How do you grip a protein surface made largely of strands? Exposed backbone needs hydrogen-bond partners, while the aromatic, aliphatic and charged side chains around it each need suitable company. That is the problem at this site on our target, an NPCBM/NEW2 domain-containing protein from Pseudonocardiaceae.

Here is the target: MELDTSNGDTGPGDGPPIVIGGVKYAKGLGAHAPSVIEYYTDSRCTSVTADVGIDDGQGTNGTGTFEIWADGRKVTDSATVTNQMPAKALSADVTGATFVRLVTTDAGDNKNYDHTDWGNARITCS

And here is our starting binder, a nanobody: EVQLVESGGGLVQTGGSLRLSCTASGSDTDFLQMGWYRQVPGTQYELVAGIISSRRTYYEDSVKGRFTISRDNAKNTLYLQMNSLKPEDTGMYYCAGVQIGELPLSWGQGTQVTVSS

A model of the two together, with the target as the first chain:
């Protein structure tokens, strides 16, 4: 997982920019499906938003899903997204959650091509 | 924007100790909570320890009693003291945080911890 870049495969901080469907994101999280990124939110947060998709650096046949979980409850998902699709906006009400999880899956395809990006991932807390 | 930079990783023998540091810099360093995560290659990211602004702490069961998280607000630095290290603790350790307000999720670039037998 890389901050503000697509996830490279050899070392920290060596990934390319996050680009989804031709749109560059200066901020975000780059991962490879399957992945789970968990935050301890202690019931202090209300919402998570992100523009999600398969990184344009993925070759062909990239597929995956993006899910946002509030504790044990899946709040929203992207359904299956594929290479070169425009980013899909996700918004999740995570009010009351002790843990928030950002989950990616490979949707049953060849996982070597599933560069999954959370473009401009943001959280609202008080 | 905030940047998180980890340091203090390295190679250590079983039973040894390391202290990880994560320094926050930038225009908004007011964190609701900060935490340490780790990834063993080929596995998912695991929350190891967390601390919130009320000083409540969280530890994953396998590190409880061996690791101590702390924060120095004057230095904008989060620490993880790791004692009695085991080969199972080997992994890339990341500092991450949640800020007060509507802000981007923050992660560092990681520091490697390798525990040899």
């Amino acid at each position: 997982m890389e901050l503000d870049t697509s996830n490279g495969d050899t070392g920290p901080g060596d990934g390319p920019p996050i680009v989804i469907g031709g749109v560059k994101y200066a901020k975000g999280l780059g991962a490879h499906a399957p992945s789970v990124i968990e935050y301890y939110t202690d019931s202090r947060c209300t919402s998570v938003t992100a523009d999600v998709g398969i990184d344009d650096g993925q070759g062909t046949n990239g597929t995956g899903t993006f899910e946002i979980w509030a504790d044990g409850r899946k709040v929203t998902d992207s359904a299956t997204v594929t290479n070169q699709m425009p980013a899909k906006a996700l918004s999740a009400d995570v009010t009351g959650a002790t843990f928030v999880r950002l989950v990616t899956t490979d949707a049953g395809d060849n996982k070597n091509y599933d560069h999954t990006d959370w473009g401009n991932a943001r959280i609202t807390c008080s | 924007e905030v940047q998180l930079v980890e340091s203090g990783g390295g190679l250590v023998q079983t039973g040894g100790s390391l202290r990880l540091s994560c320094t926050a810099s930038g225009s908004d360093t007011d964190f609701l909570q900060m935490g340490w995560y780790r990834q063993v290659p080929g596995t998912q990211y695991e929350l190891v320890a967390g601390i919130i602004s009320s000083r409540r702490t969280y530890y994953e069961d396998s590190v409880k009693g061996r690791f101590t998280i702390s924060r120095d607000n004057a230095k904008n630095t989060l620490y993880l003291q790791m004692n009695s290290l085991k080969p199972e603790d080997t992994g890339m350790y990341y500092c991450a945080g949640v800020q007060i307000g509507e802000l981007p999720l923050s992660w560092g670039q990681g520091t490697q911890v390798t525990v040899s037998s």

Every structure and binding effect we discuss is computed rather than measured.

## Variant 1

A96→W/L103→Q/P104→S makes predicted binding stronger. In CDR3, A96 has no steady partner, whereas tryptophan reaches target Y39. Q103 keeps the backbone hydrogen bond with target I123 and adds packing, while S104 largely gives up proline's contacts with target K27 and R122. Added aromatic burial may help, though we cannot separate the three. All carry forward.

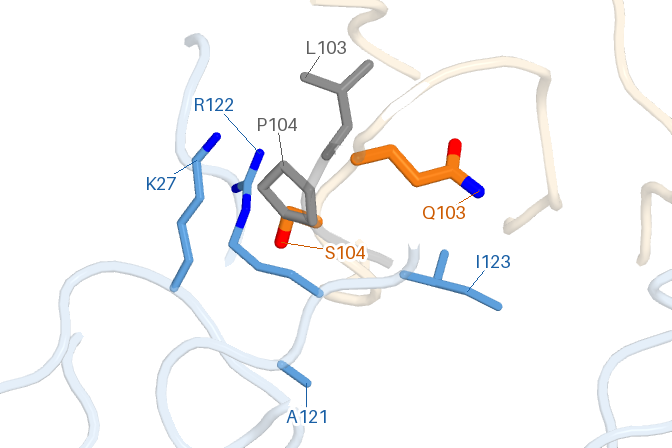
L103→Q/P104→S by target K27, A121, R122 and I123, with old side chains gray, new ones orange and target residues blue. These views use one predicted model apiece and draw its polar contacts as dashes; a bond that most other predictions lack is treated as absent in the text.

## Variant 2

The L32→W/L105→G variant is predicted to bind far less strongly than the best design so far. Beforehand, L32 in CDR1 touches target R44, and L105 in CDR3 nestles against target Y39 and A121 through I123. Afterwards, no reliable pose emerges. Stripping away the side chain at 105 is a plausible cause, but tryptophan's bulk may contribute.

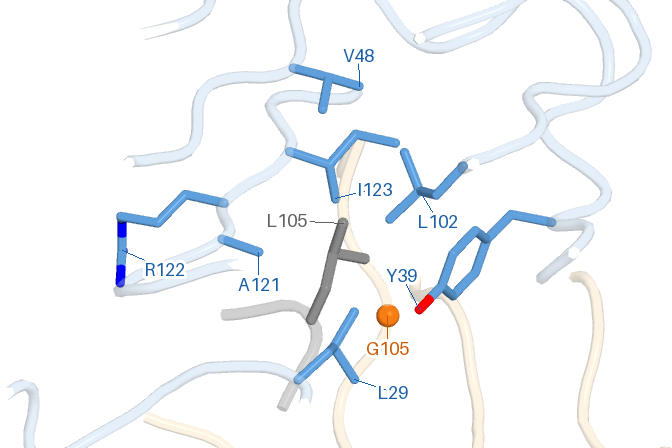
L105→G, overlaid on the earlier pose, near target Y39, A121 and I123.

## Variant 3

Following I52→Y/S106→E, the modelled complex is more stable. Tyrosine in CDR2 rests on target Y40, as isoleucine does. In CDR3, the longer glutamate retains serine's contact with target G28 and reaches K27, whose positive charge may suit it. The pose also shifts, so credit is uncertain. We keep both.

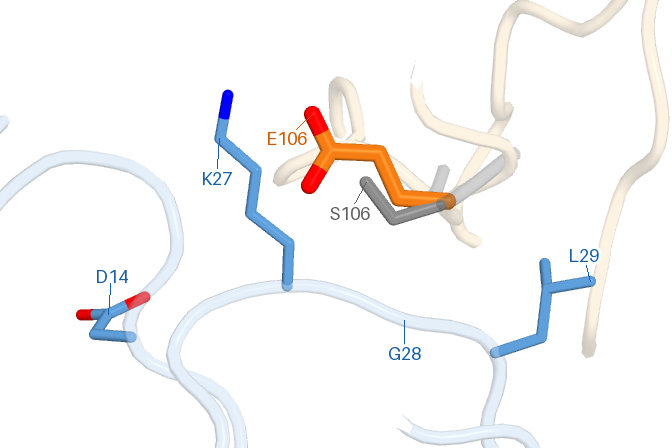
S106→E near target D14, K27, G28 and L29.

## Variant 4

For Y58→H, predicted affinity improves over the best design so far. Neither residue at this CDR2 position holds a steady target contact, so local contacts do not explain the gain. The pose shifts and binder E106 gains a salt bridge to target K27, suggesting an indirect effect. Histidine stays.

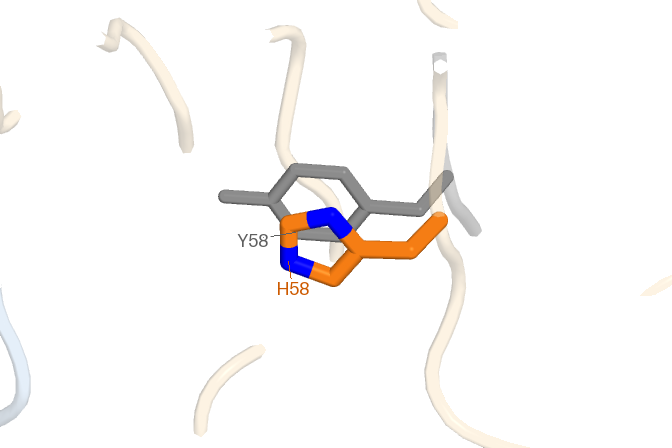
Y58→H, with no target residue close enough to draw.

## Variant 5

We evaluate Y52→F/G101→R/S104→Y, and the binding prediction is strongly unfavorable. Before, binder Y52 contacts target Y40, G101 pairs its backbone with target C125, and S104 only grazes the surface. The variant cannot be placed confidently. Arginine may disrupt a backbone shape that glycine allows, though the other substitutions could matter too.

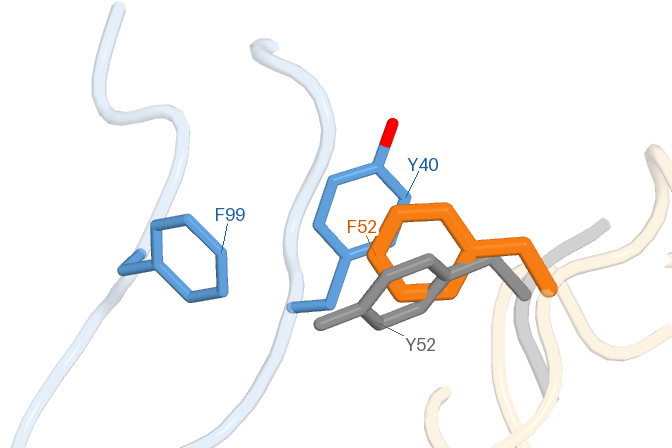
Y52→F, overlaid on the earlier pose, by target Y40 and F99.

## Variant 6

Next is Y52→P/I100→N/E102→D/E106→R, and predicted affinity worsens sharply. In the best design so far, binder E102 and E106 form salt bridges with target R122 and K27, Y52 meets target Y40, and I100 makes little contact. No dependable pose remains. Shortening one acid, reversing the other's charge and putting proline into CDR2 could each cost something.

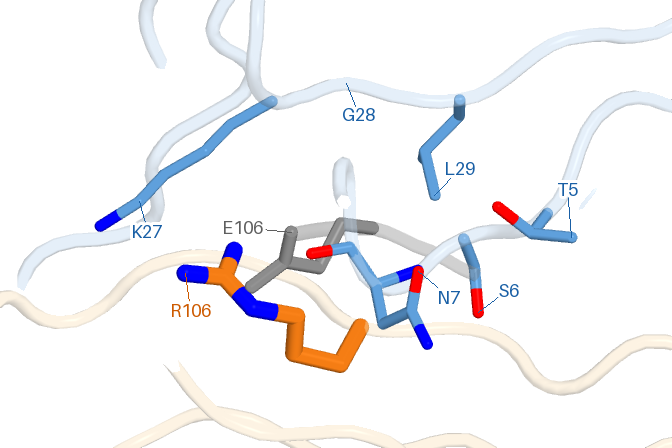
E106→R near target K27, G28 and L29.

## Variant 7

Q33→V/G50→A/Y52→I/E106→S strengthens predicted binding. V33 in CDR1 loses glutamine's hydrogen bond to the backbone of target Y40 but still lies against that residue. A50 adds a methyl contact there, and I52 maintains packing. S106 trades the salt bridge for a hydrogen bond to the backbone of target G28. A snugger nonpolar surround for Y40 may outweigh the losses. All four carry forward.

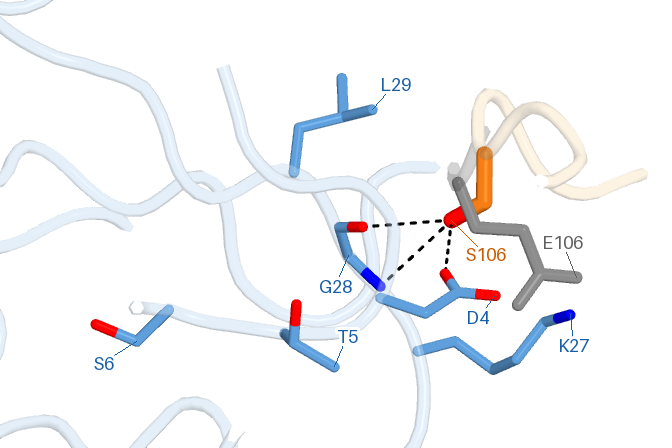
E106→S near target K27, G28 and L29.

## Variant 8

The L105→P variant is expected to bind far more weakly than the best design so far. Leucine's backbone hydrogen-bonds to target Y39 and A121. Proline still touches target Y39 and I123, but loses both bonds and the packing on A121 and R122. Its ring removes the amide hydrogen and constrains the backbone, which probably explains the loss.

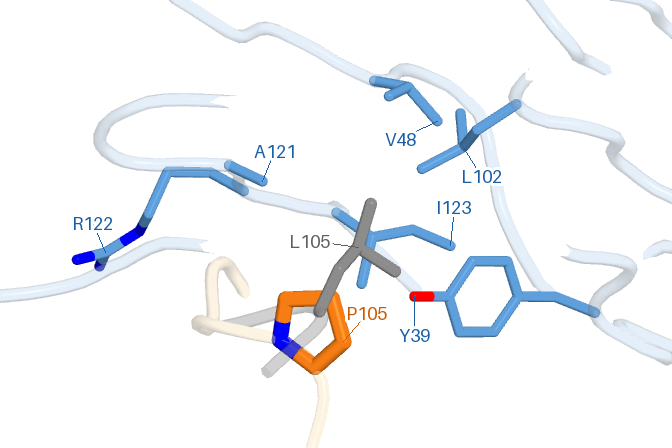
L105→P beside target Y39, A121, R122 and I123.

## Variant 9

With V33→D/H58→Y/W96→A/Q103→L, the computed complex is much less stable. The binder sits differently: positions 33 and 58 leave target Y40, and position 96 leaves target Y39 and I123. Binder L103 abandons backbone pairing with target I123 and takes up the contacts L105 had. Introducing a charge beside Y40 and removing tryptophan may both undermine the earlier arrangement.

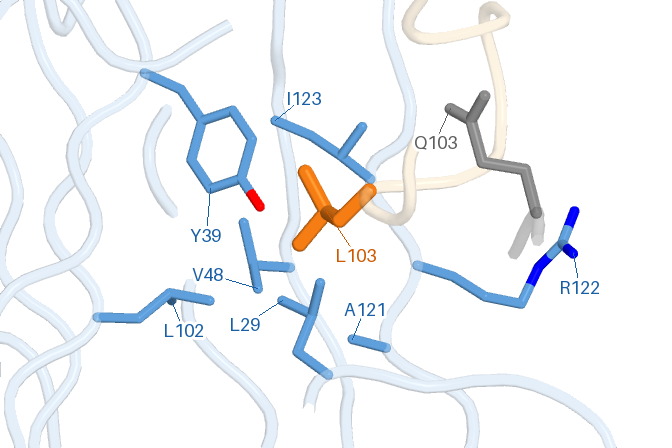
Q103→L near target Y39, A121 and I123, with the old binder overlaid on the new pose.

## Variant 10

For I100→F/E102→D/S104→T/L105→M, the predicted effect on binding is very unfavorable. Yet F100 still touches target S126, D102 retains the salt bridge to target R122, and T104 now leans on target K27. M105 keeps leucine's contacts and also reaches target V48 and L102. The contacts do not explain this result; touching more is no guarantee of a better fit.

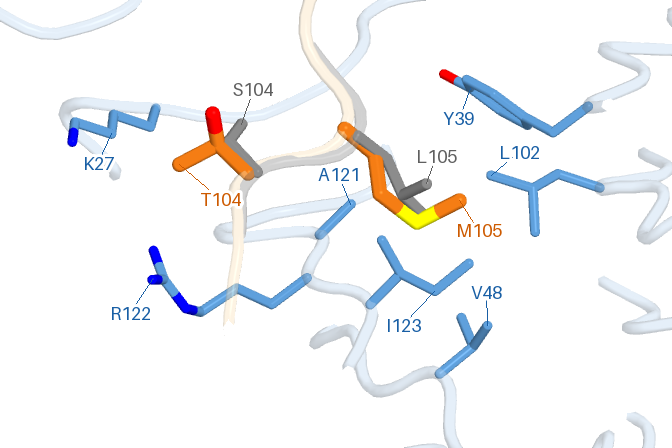
S104→T/L105→M near target K27, Y39, V48, L102 and I123.

## Variant 11

Now R56→T/G101→M: predicted affinity falls steeply. Binder R56 in CDR2 has a salt bridge to target D42, and G101 bonds to the backbone of target C125. The variant has no trustworthy pose. Neutral threonine cannot supply that bridge, and methionine may crowd the backbone pairing. Either could be responsible.

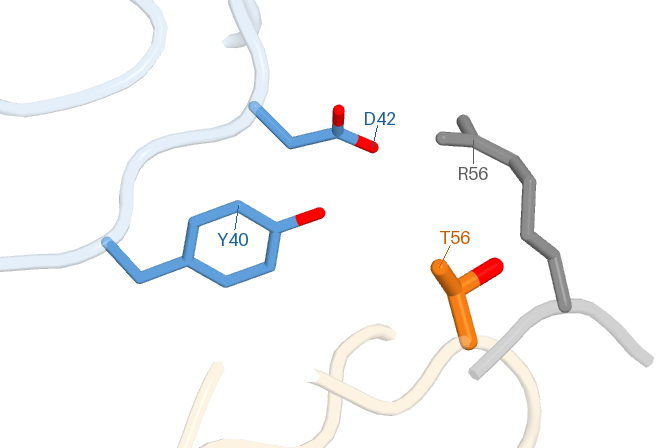
R56→T near target Y40 and D42.

## Variant 12

V33→N/H58→Y/Q99→R/S104→G makes predicted binding much weaker. Binder V33 and H58 both lie against target Y40 beforehand, while Q99 and S104 scarcely meet the target. With no convincing new pose, we can only suggest that polar asparagine disturbs the packing or that glycine loosens CDR3.

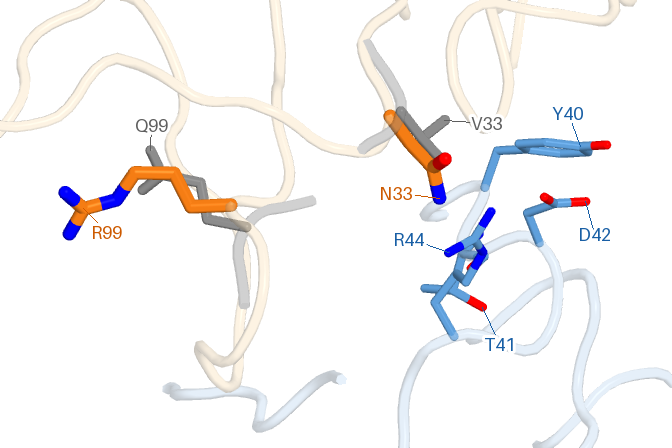
V33→N/Q99→R, overlaid on the earlier pose, near target Y40, T41, D42 and R44.

## Variant 13

The A50→S/G101→S variant is modelled as binding far less strongly than the best design so far. Binder A50 sits against target Y40 and G101 pairs with target C125; with serines, the placement becomes uncertain. A hydroxyl may be unwelcome in the first spot, or even a small side chain in the second.

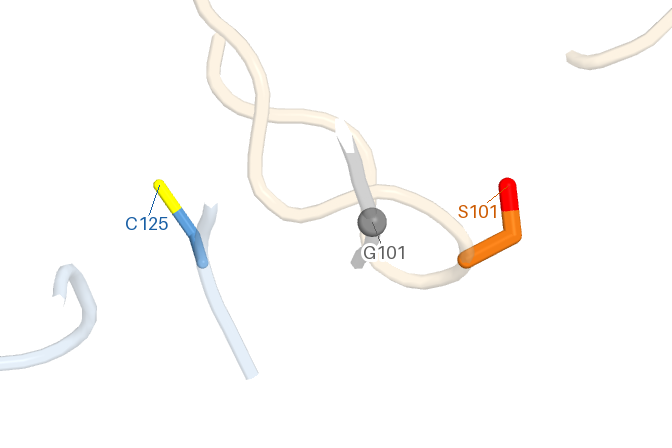
G101→S, overlaid on the earlier pose, beside target C125.

## Variant 14

After I52→W, the predicted complex is far less stable. Isoleucine contacts target Y40, whereas tryptophan yields no reliable pose. Tyrosine is accommodated here in earlier designs, so aromatic character alone is an unlikely cause. The larger double ring may not fit, particularly with alanine now at binder position 50.

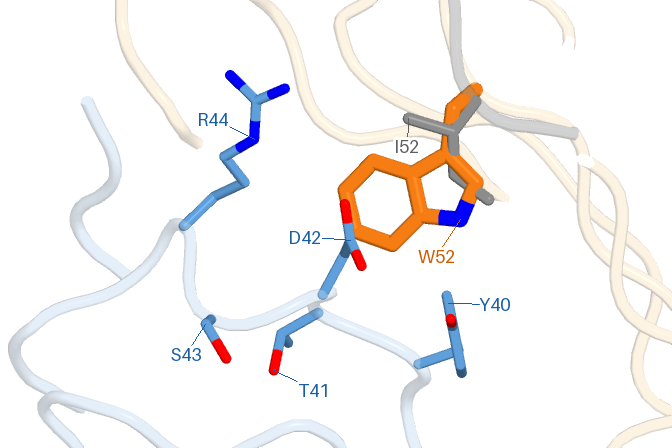
I52→W, overlaid on the earlier pose, near target Y40, D42 and R44.

## Variant 15

We assess L32→F/S53→R, and the binding prediction is about neutral. Phenylalanine settles against target R44, which leucine only brushes. Binder S53 also skims R44, and its replacement finds no steady partner. These positions seem peripheral, although opposing effects could cancel. Neither substitution is kept.

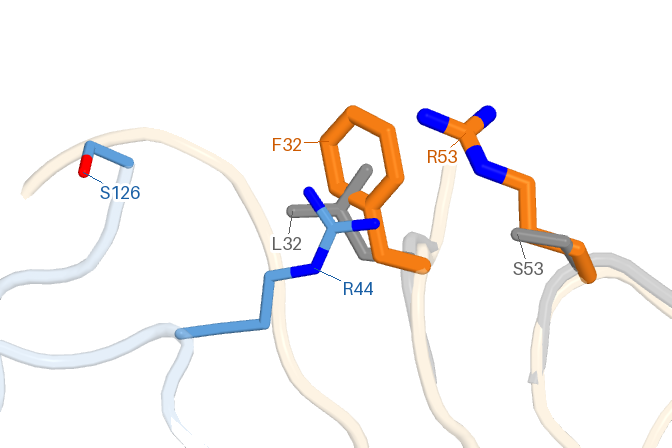
L32→F/S53→R near target R44 and S126.

## Variant 16

Consider W96→F/G101→D/S104→T/L105→S: predicted affinity worsens greatly. Binder W96 and L105 both cover target Y39 and I123 beforehand, G101 pairs with target C125, and S104 makes little contact. The variant finds no dependable placement. Reduced hydrophobic bulk and an acid replacing glycine are plausible causes.

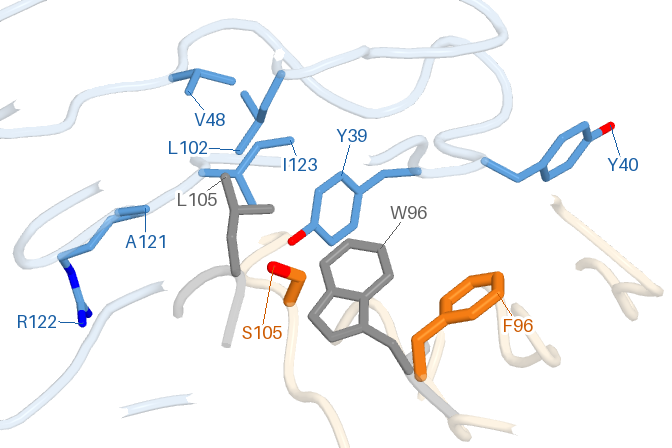
W96→F/L105→S, overlaid on the earlier pose, near target Y39, Y40 and I123.

## What this target wants

The best design overall is variant 7, which builds on variants 1, 3 and 4 and is predicted to bind far better than the start. Its net changes are Q33→V/G50→A/Y58→H/A96→W/L103→Q/P104→S.

Here is its sequence: EVQLVESGGGLVQTGGSLRLSCTASGSDTDFLVMGWYRQVPGTQYELVAAIISSRRTHYEDSVKGRFTISRDNAKNTLYLQMNSLKPEDTGMYYCWGVQIGEQSLSWGQGTQVTVSS

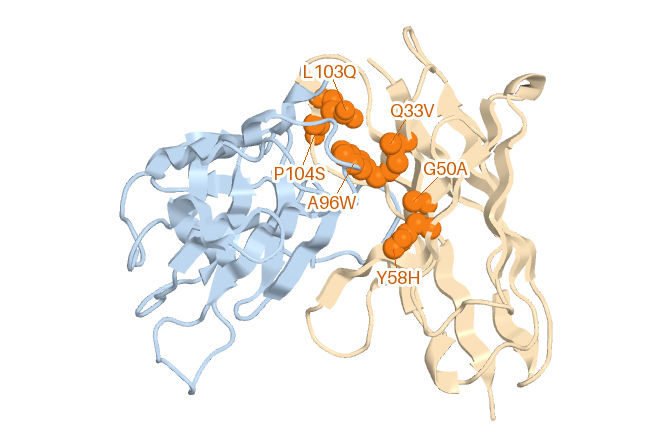
The whole final complex, with the target pale blue, the binder pale orange and side chains that differ from the start as orange spheres.

The predictions favor backbone pairing along two target strands: binder G101, Q103 and L105 with target C125, I123 and A121, and binder framework residues T43 and Y45 along target V36 to E38.

Around that pairing, they favor large hydrophobic side chains on target Y39, supplied by binder W96, L105 and W107. Target Y40 appears to prefer compact nonpolar neighbors, binder V33, A50 and I52, alongside L47 and H58. Binder R56 and E102 offer complementary charges to target D42 and R122.

The predictions argue most directly against proline at binder position 105 and tryptophan at 52. Every variant replacing binder G101 also fares much worse, as do those putting polar residues in place of V33 or A50, although each carries other substitutions that may share the blame.